# Engineering a nanobody against a BrnT family toxin

The target, a bacterial BrnT family toxin: MPLTFEWDANKARTNLAKHGIGFEEASTVFGDNLSLTILDPLHSEMEDRFVTIGTSHRGKLLVVVHTERGENMRIISARPARRREQKSYEEKTSEIQ

The starting nanobody, numbered sequentially rather than by an antibody scheme: EVQLVESGGGLVQPGGSLRLSCAASGFNSRRYRMSWVRQAPGKGLEWIGEIVGLRLPKYNPSLKSLVTISRDNSKNTLYLQMNSLRAEDTATYYCTAAPLGSWTSRWDFEYWGQGTTVTVSS

Backbone model:
């Protein structure tokens, strides 16, 4: 079954204004076979949050905060990776190759 | 205490299919990156793929058309479905787990199962 995504439309609009990243683009990070995921140290009472770093279809390295809501992937926020995060991503993914 | 137990290995003919299982205990596997890795006789380790949560499988590009990783949270069990098996798929197959607490290498496995052996032969 393919991944299905959901998000709050207002949050997507403010995220685009603040970070320059739309949630449609952010969702494409989950097609990056080299992406890395951790548990977000901040979490809600009802569900675990995850943080995924990976390359979007436009070639941008993004940090996407998300959770699982039943069968859906809920996108909470997305931003460009910082320089230190980019270096970590490159180091961790080059070890695989 | 974390434990991973693989099963489902055995002898299979070329072109056949096989499903391996990894029963996990002692932890909530949803909070772990669960992986399959294999080692052919006399060879190094080869990463097959991983899954995070319920819906985030990732695969070795050379194998992605031949394998499917899935999980059953009600049984805390990870699966590896292999199709169109070839003699080169003969290996010991391991289930592994790594905590999701920090960005770690795909090879930074904390827990390993004992392995299950798959032999593909006529």
């Amino acid at each position: 079954m393919p991944l299905t995504f959901e998000w709050d439309a207002n949050k997507a609009r403010t995220n685009l204004a603040k970070h320059g990243i739309g949630f449609e683009e952010a969702s494409t990070v989950f097609g990056d076979n080299l992406s890395l995921t951790i548990l977000d140290p901040l979490h809600s009472e009802m569900e675990d949050r995850f943080v995924t770093i990976g390359t979007s279809h436009r070639g941008k390295l993004l940090v996407v905060v998300h959770t699982e809501r039943g069968e859906n992937m809920r996108i909470i926020s997305a931003r460009p990776a910082r320089r230190r995060e980019q270096k970590s991503y490159e180091e961790k993914t080059s070890e695989i190759q | 205490e974390v434990q991973l137990v693989e099963s489902g290995g055995g002898l299979v003919q070329p072109g056949g299919s096989l499903r391996l299982s990894c029963a996990a205990s002692g932890f909530n596997s949803r909070r772990y990156r669960m992986s399959w890795v294999r080692q052919a006789p006399g060879k190094g380790l080869e990463w097959i793929g991983e899954i995070v949560g319920l819906r985030l499988p990732k695969y070795n590009p050379s194998l992605k058309s031949l394998v499917t990783i899935s999980r059953d949270n009600s049984k805390n069990t990870l699966y590896l479905q292999m199709n169109s098996l070839r003699a080169e798929d003969t290996a010991t197959y391991y289930c592994t787990a790594a905590p999701l607490g920090s960005w770690t290498s795909r090879w930074d496995f904390e827990y390993w199962g004992q392995g299950t052996t798959v032999t593909v032969s006529s």

All structures and binding outcomes described here are computational predictions, and none was measured.

## Round 1: Thr104 to Arg, Asp108 to Tyr

In the binder's third complementarity-determining region (CDR3), Thr104 was changed to Arg and Asp108 to Tyr. The variant scored above the starting design, and both substitutions were kept. Position 104 only grazed target Leu36 and Lys92 before and after, and position 108 had no stable partner. In CDR1, binder Arg30 gained a salt bridge to target Asp48. The benefit may have been indirect, and neither substitution can be credited alone.

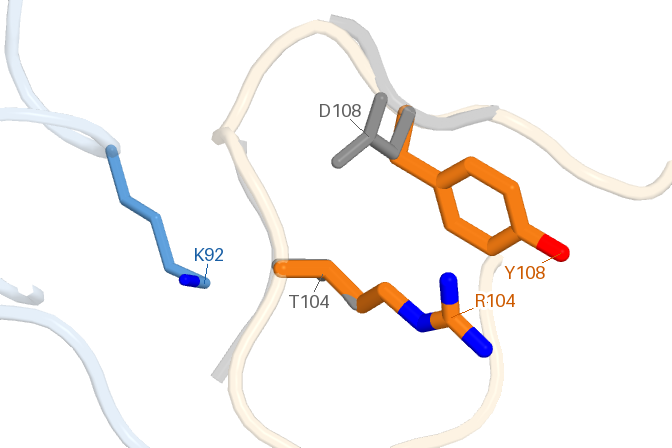
Thr104 to Arg and Asp108 to Tyr, with old side chains in gray, new ones in orange and target Lys92 in blue. The close-ups each come from a single predicted structure, whose polar contacts are dashed; the text counts only contacts that most of the models share.

## Round 2: Ser102 to Thr

Changing Ser102 to Thr in CDR3 left the ranking essentially unchanged, so serine stayed. Both residues merely brushed target Ile38, suggesting that the extra methyl group had little to engage.

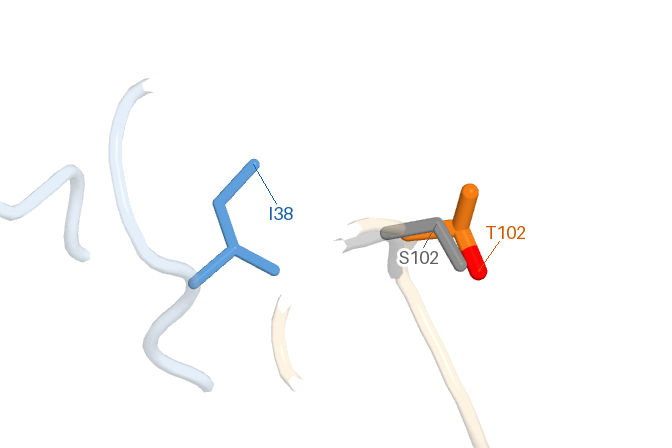
Ser102 to Thr, shown with target Ile38.

## Round 3: Arg31 to His, Trp107 to Lys

Arg31 to His in CDR1, together with Trp107 to Lys in CDR3, was predicted to diminish binding and was dropped. Arg31 had rested against target Leu39, hydrogen-bonded to the Ser44 backbone and formed a salt bridge with Asp48. Histidine, shorter and usually neutral, still met Leu39 but lost the Ser44 bond and exchanged the salt bridge for a hydrogen bond. Binder position 107 remained peripheral. The lost charge pair is a plausible cause, although the whole binder also shifted on the target.

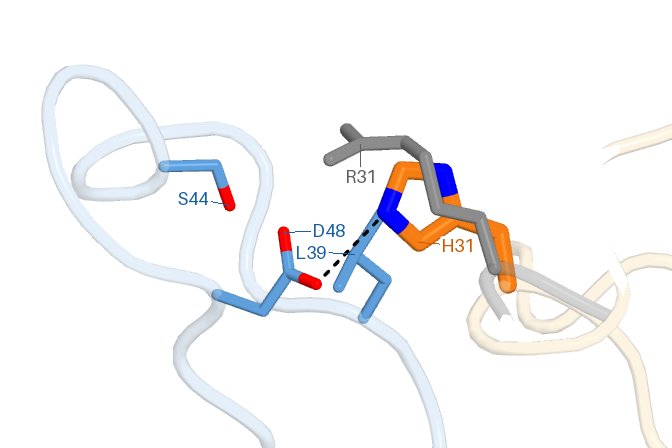
Arg31 to His, with target Leu39, Ser44 and Asp48.

## Round 4: Arg30 to Lys, Val52 to Leu

With Arg30 to Lys in CDR1 and Val52 to Leu in CDR2, the modelled interaction got weaker, and neither was kept. Lysine preserved the positive charge but not the salt bridge to target Asp48. Valine had touched target Thr37 and Phe50, whereas leucine retained only Thr37. Binder Leu54 gained contact with Phe50 but lost its backbone hydrogen bond to target Glu68. Even conservative substitutions can apparently disturb local geometry.

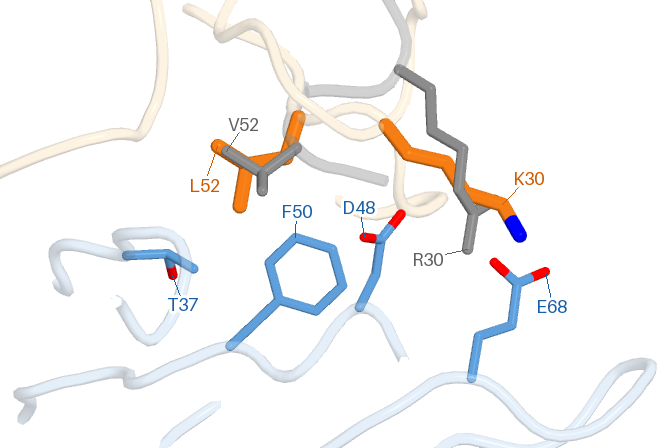
Val52 to Leu and Arg30 to Lys, with target Thr37, Asp48, Phe50 and Glu68.

## Round 5: Gly101 to Asn, Arg104 to Ser

A variant carrying Gly101 to Asn and Arg104 to Ser in CDR3 ranked higher and became the best design so far. Position 101 had no lasting target contact in either form, and Ser104 skimmed target Leu36 and Lys92 as arginine had. The contacts did not explain the gain.

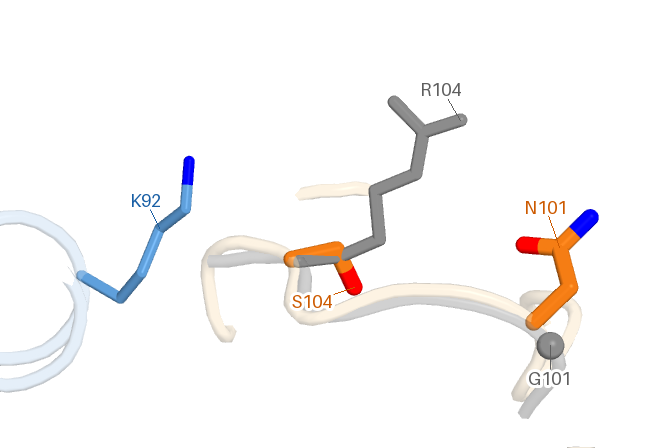
Arg104 to Ser and Gly101 to Asn, with target Lys92.

## Round 6: Arg106 to Tyr

Arg106 to Tyr in CDR3 scored below the best design so far and was discarded. Arginine had hydrogen-bonded to the backbone of target Asn33. Tyrosine instead lay along the target strand from Leu36 to Ile38 and bonded to the Thr37 backbone, while binder Lys58 also lost contact with Asn33. The new contacts apparently did not compensate for the looser hold on that target loop.

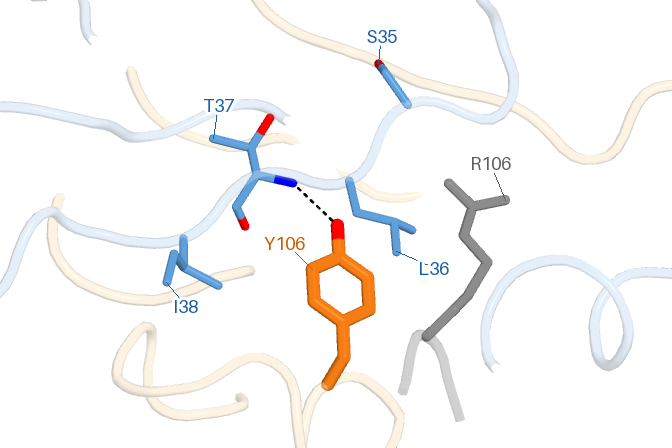
Arg106 to Tyr, with the old binder overlaid on the new pose beside target Ser35, Leu36, Thr37 and Ile38.

## Round 7: Leu100 to Ile

After Leu100 was changed to Ile in CDR3, the design was expected to be a weaker binder, so leucine stayed. Both isomers nestled against target Ile38, Leu39 and Phe50 and made a backbone-to-backbone hydrogen bond with Leu39. Elsewhere, binder Arg106 lost its bond to target Asn33, and binder Lys58 its packing against target Ser35. Isoleucine branches closer to the backbone and may have nudged the loop, but its own contacts offered no explanation.

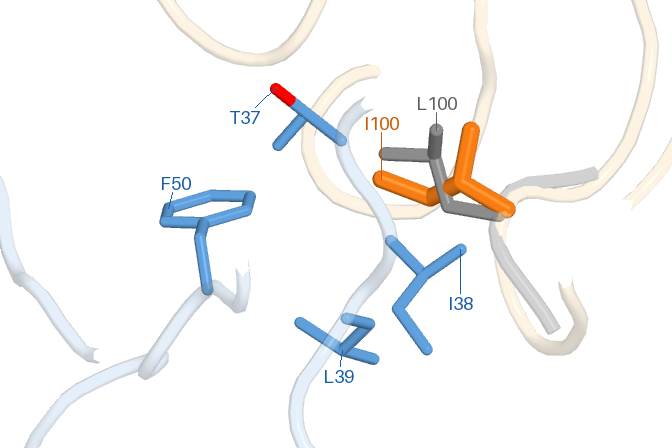
Leu100 to Ile, with target Thr37, Ile38, Leu39 and Phe50.

## Round 8: Leu100 to Tyr, Arg106 to Leu

Combining Leu100 to Tyr with Arg106 to Leu in CDR3 made the modelled interaction far weaker, and both were rejected. Tyr100 still met target Leu39 and Phe50 but lost Ile38 and the backbone bond to Leu39, perhaps because its ring was too bulky. Leu106, whose side chain cannot donate hydrogen bonds, lost target Asn33 and found no stable replacement.

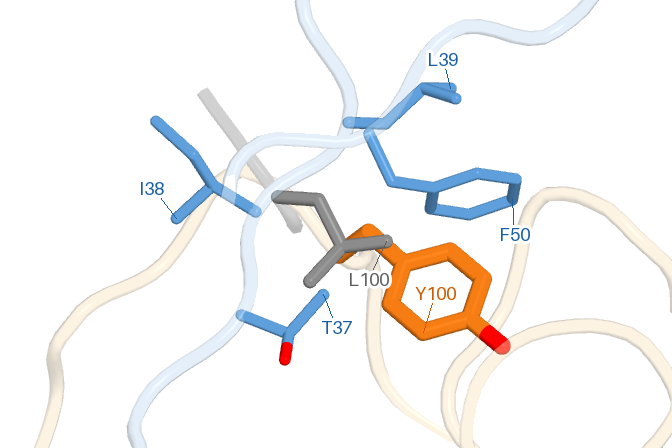
Leu100 to Tyr, with target Thr37, Ile38, Leu39 and Phe50.

## Round 9: Lys58 to Gln, Arg106 to Met

Lys58 to Gln in CDR2 was paired with Arg106 to Met in CDR3. The variant ranked lower and was set aside. Glutamine preserved much of lysine's role, touching target Asn33 and hydrogen-bonding to Ser35. Methionine gave up the Asn33 bond for contacts with target Glu95 and Ile96. That missing bond may again have mattered, as may the removal of positive charge.

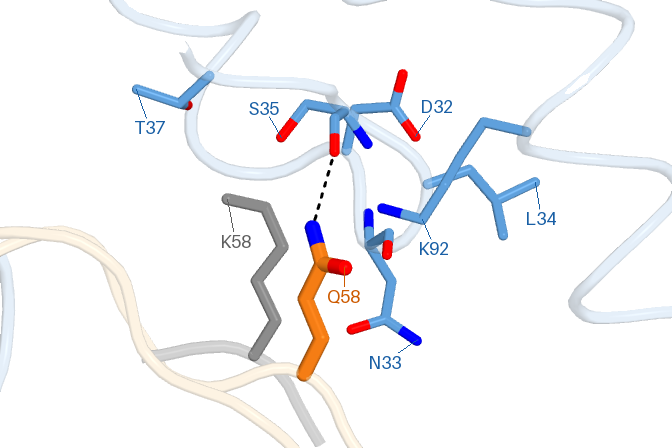
Lys58 to Gln, with target Asp32 through Ser35, Thr37 and Lys92.

## Round 10: Trp103 to Phe, Ser105 to Gly

The CDR3 substitutions Trp103 to Phe and Ser105 to Gly were together predicted to diminish binding and were not kept. Tryptophan had covered a largely hydrophobic patch formed by target Leu36, Thr37, Ile38, Val51 and Ile53, and the smaller phenylalanine no longer reached Val51. Glycine lost serine's faint contacts with target Lys92 and Glu95. Poorer coverage or a more flexible loop could have been responsible.

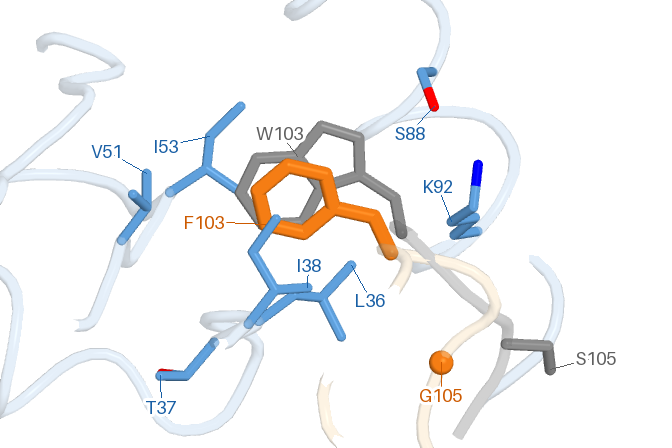
Trp103 to Phe and Ser105 to Gly, with target Leu36 through Ile38, Val51, Ile53, Ser88 and Lys92.

## Round 11: Ser104 to Arg

Returning Ser104 to Arg in CDR3 was predicted to boost binding and was carried forward. The residue still only grazed target Leu36 and Lys92, but binder Arg55 gained contact with target Glu68 and a hydrogen bond to the Gly70 backbone, suggesting an indirect effect. Since arginine scored above serine here, the gain in round 5 probably came from Asn101.

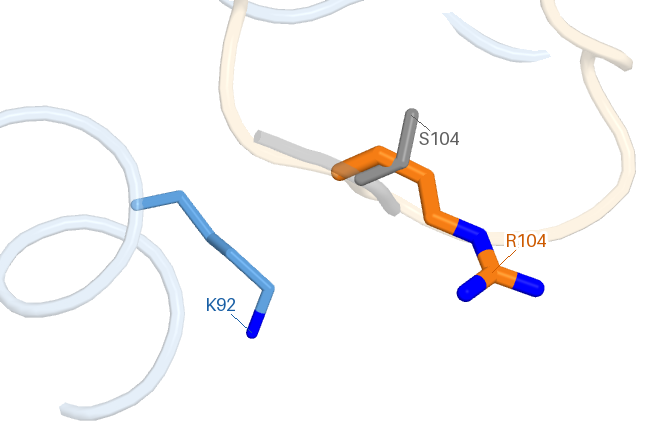
Ser104 to Arg, shown with target Lys92.

## Round 12: Ser105 to Gly, Trp107 to Gly, Glu110 to Gln

With Ser105 to Gly, Trp107 to Gly and Glu110 to Gln in CDR3, the design scored far below the best design so far and was discarded. Position 105 lost a hydrogen bond to target Glu95, position 107 lost light contacts with Glu95 and Gln97, and position 110 had no stable partner either way. These modest losses suggest that the glycines may also have loosened the loop.

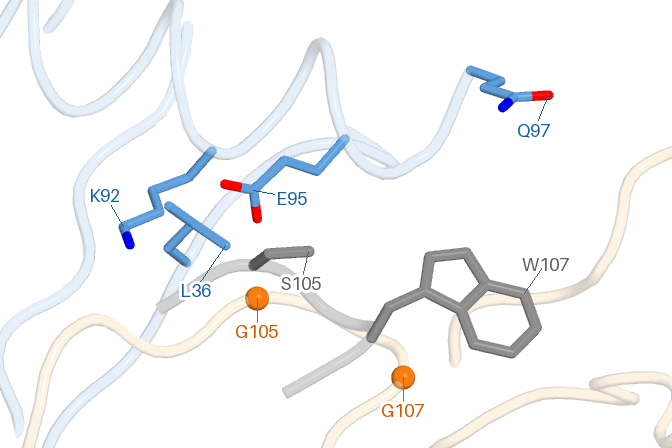
Ser105 to Gly and Trp107 to Gly, with target Leu36, Lys92, Glu95 and Gln97.

## Round 13: Arg55 to Gly

Arg55 to Gly in CDR2 ranked lower, so arginine stayed. It had lain against target Leu3, Glu68 and Glu71 and made hydrogen bonds to Glu68 and Gly70. Glycine only brushed target Leu3 and Met73, and the neighboring binder residue Leu56 lost target Phe30 and Met73. A long, positively charged hydrogen-bond donor seemed to suit this acidic stretch.

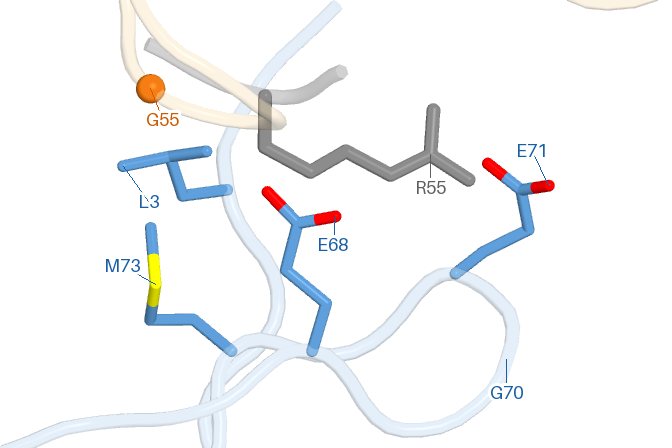
Arg55 to Gly, with target Leu3, Glu68, Gly70, Glu71 and Met73.

## Round 14: Leu54, Arg55 and Arg104 to Val

Leu54 and Arg55 in CDR2 and Arg104 in CDR3 were each changed to Val. The result was expected to be a far weaker binder and was dropped. Val54 kept its backbone bond to target Glu68 and added packing, while Val104 remained marginal. Val55 traded arginine's hydrogen bonds for nonpolar contacts with target Phe30 and Met73. Rounds 11 and 13 suggest that both arginine losses contributed.

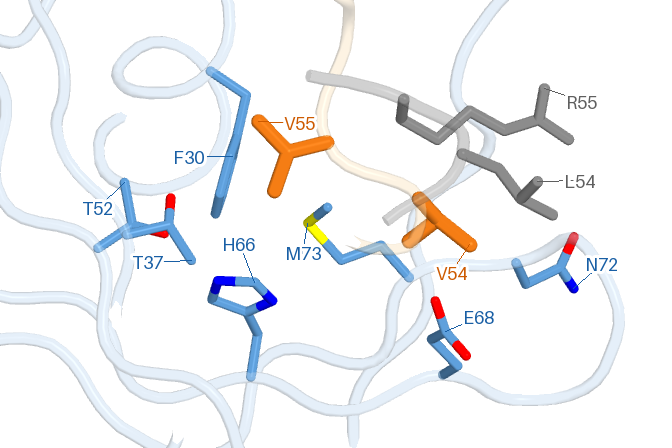
Arg55 to Val and Leu54 to Val, with the old binder overlaid on the new pose and target residues including Phe30, Glu68 and Met73.

## Round 15: Pro57 to Thr, Asn101 to Asp, Ser102 to Thr

Pro57 to Thr in CDR2 accompanied Asn101 to Asp and Ser102 to Thr in CDR3. The modelled interaction got stronger, and all three were kept. Position 57 made no lasting contact before or after. Asp101 came just within reach of target Ile38, which position 102 continued to brush. These contacts did not account for the gain, although altered loop shape might. Thr102 alone had made no clear difference in round 2.

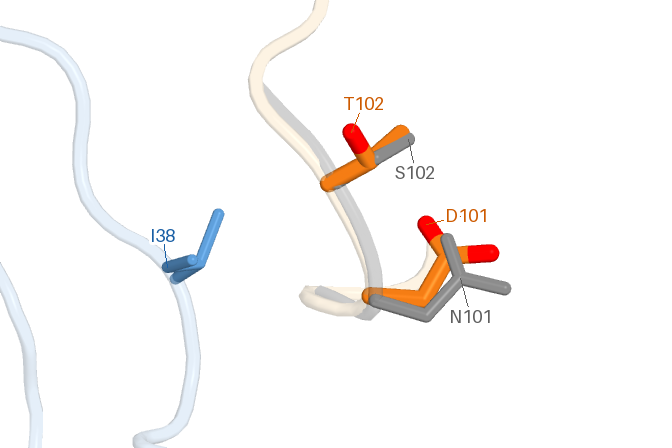
Ser102 to Thr and Asn101 to Asp, with target Ile38.

## Round 16: Arg55 to Phe, Ala98 to Gly, Asp101 to Gly

Arg55 to Phe in CDR2, with Ala98 to Gly and Asp101 to Gly in CDR3, ranked far lower and was rejected. Phenylalanine spread across target Leu3, Glu68 and Glu71 through Met73, but lacked arginine's hydrogen bonds to Pro2, Glu68 and Glu71. Neither glycine engaged the target, and binder Arg106 switched its bond from target Asn33 to Ser35. Lost polar contacts and added flexibility were both plausible causes.

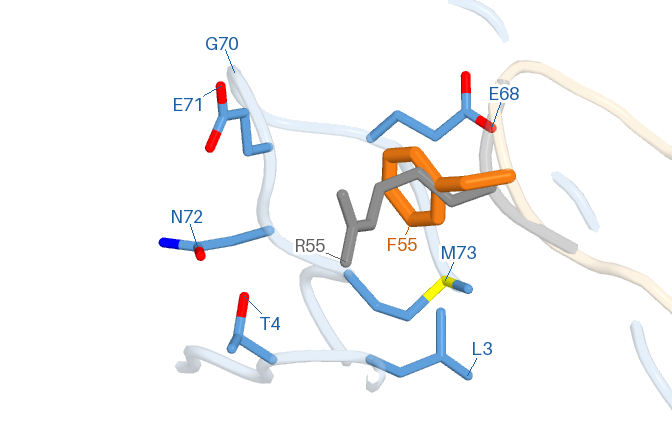
Arg55 to Phe, with target Leu3, Thr4, Glu68 and Gly70 through Met73.

## What the target wants from a binder

The overall best design came from round 15. It ranked far higher than the start, with a confidently predicted interface, and carried Pro57 to Thr, Gly101 to Asp, Ser102 to Thr, Thr104 to Arg and Asp108 to Tyr.

Final sequence: EVQLVESGGGLVQPGGSLRLSCAASGFNSRRYRMSWVRQAPGKGLEWIGEIVGLRLTKYNPSLKSLVTISRDNSKNTLYLQMNSLRAEDTATYYCTAAPLDTWRSRWYFEYWGQGTTVTVSS

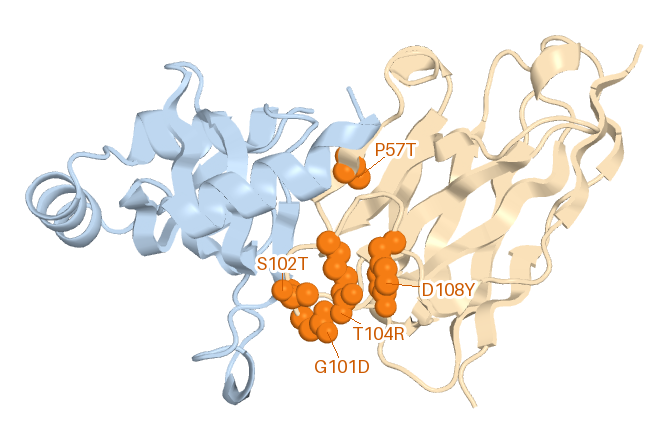
The final complex, with the target in pale blue, the binder in pale orange and side chains that differ from the start as orange spheres.

The predictions favored a hydrophobic center on the target's strands. This meant leucine at binder position 100, backbone-bonded to target Leu39, and the large ring of Trp103 over target Leu36 through Ile38, Val51 and Ile53. Binder Val52 and Leu56 extended this surface to target Phe50 and Phe30, respectively.

Around that center, they favored long, basic side chains: binder Arg30 and Arg31 at target Asp48, Arg55 near target Glu68 and Glu71, and Lys58 and Arg106 at the target's Asn33 to Ser35 loop. Binder Ser105 added a hydrogen bond to target Glu95.

Designs fared worse when they replaced these basic residues, reshaped position 100, shrank position 103 or added glycines, although many such substitutions were tested only in combination. Extra packing did not make up for lost polar bonds. Every predicted gain came from positions with little or no target contact, so the predictions favored preserving the main contacts and varying the loop residues around them.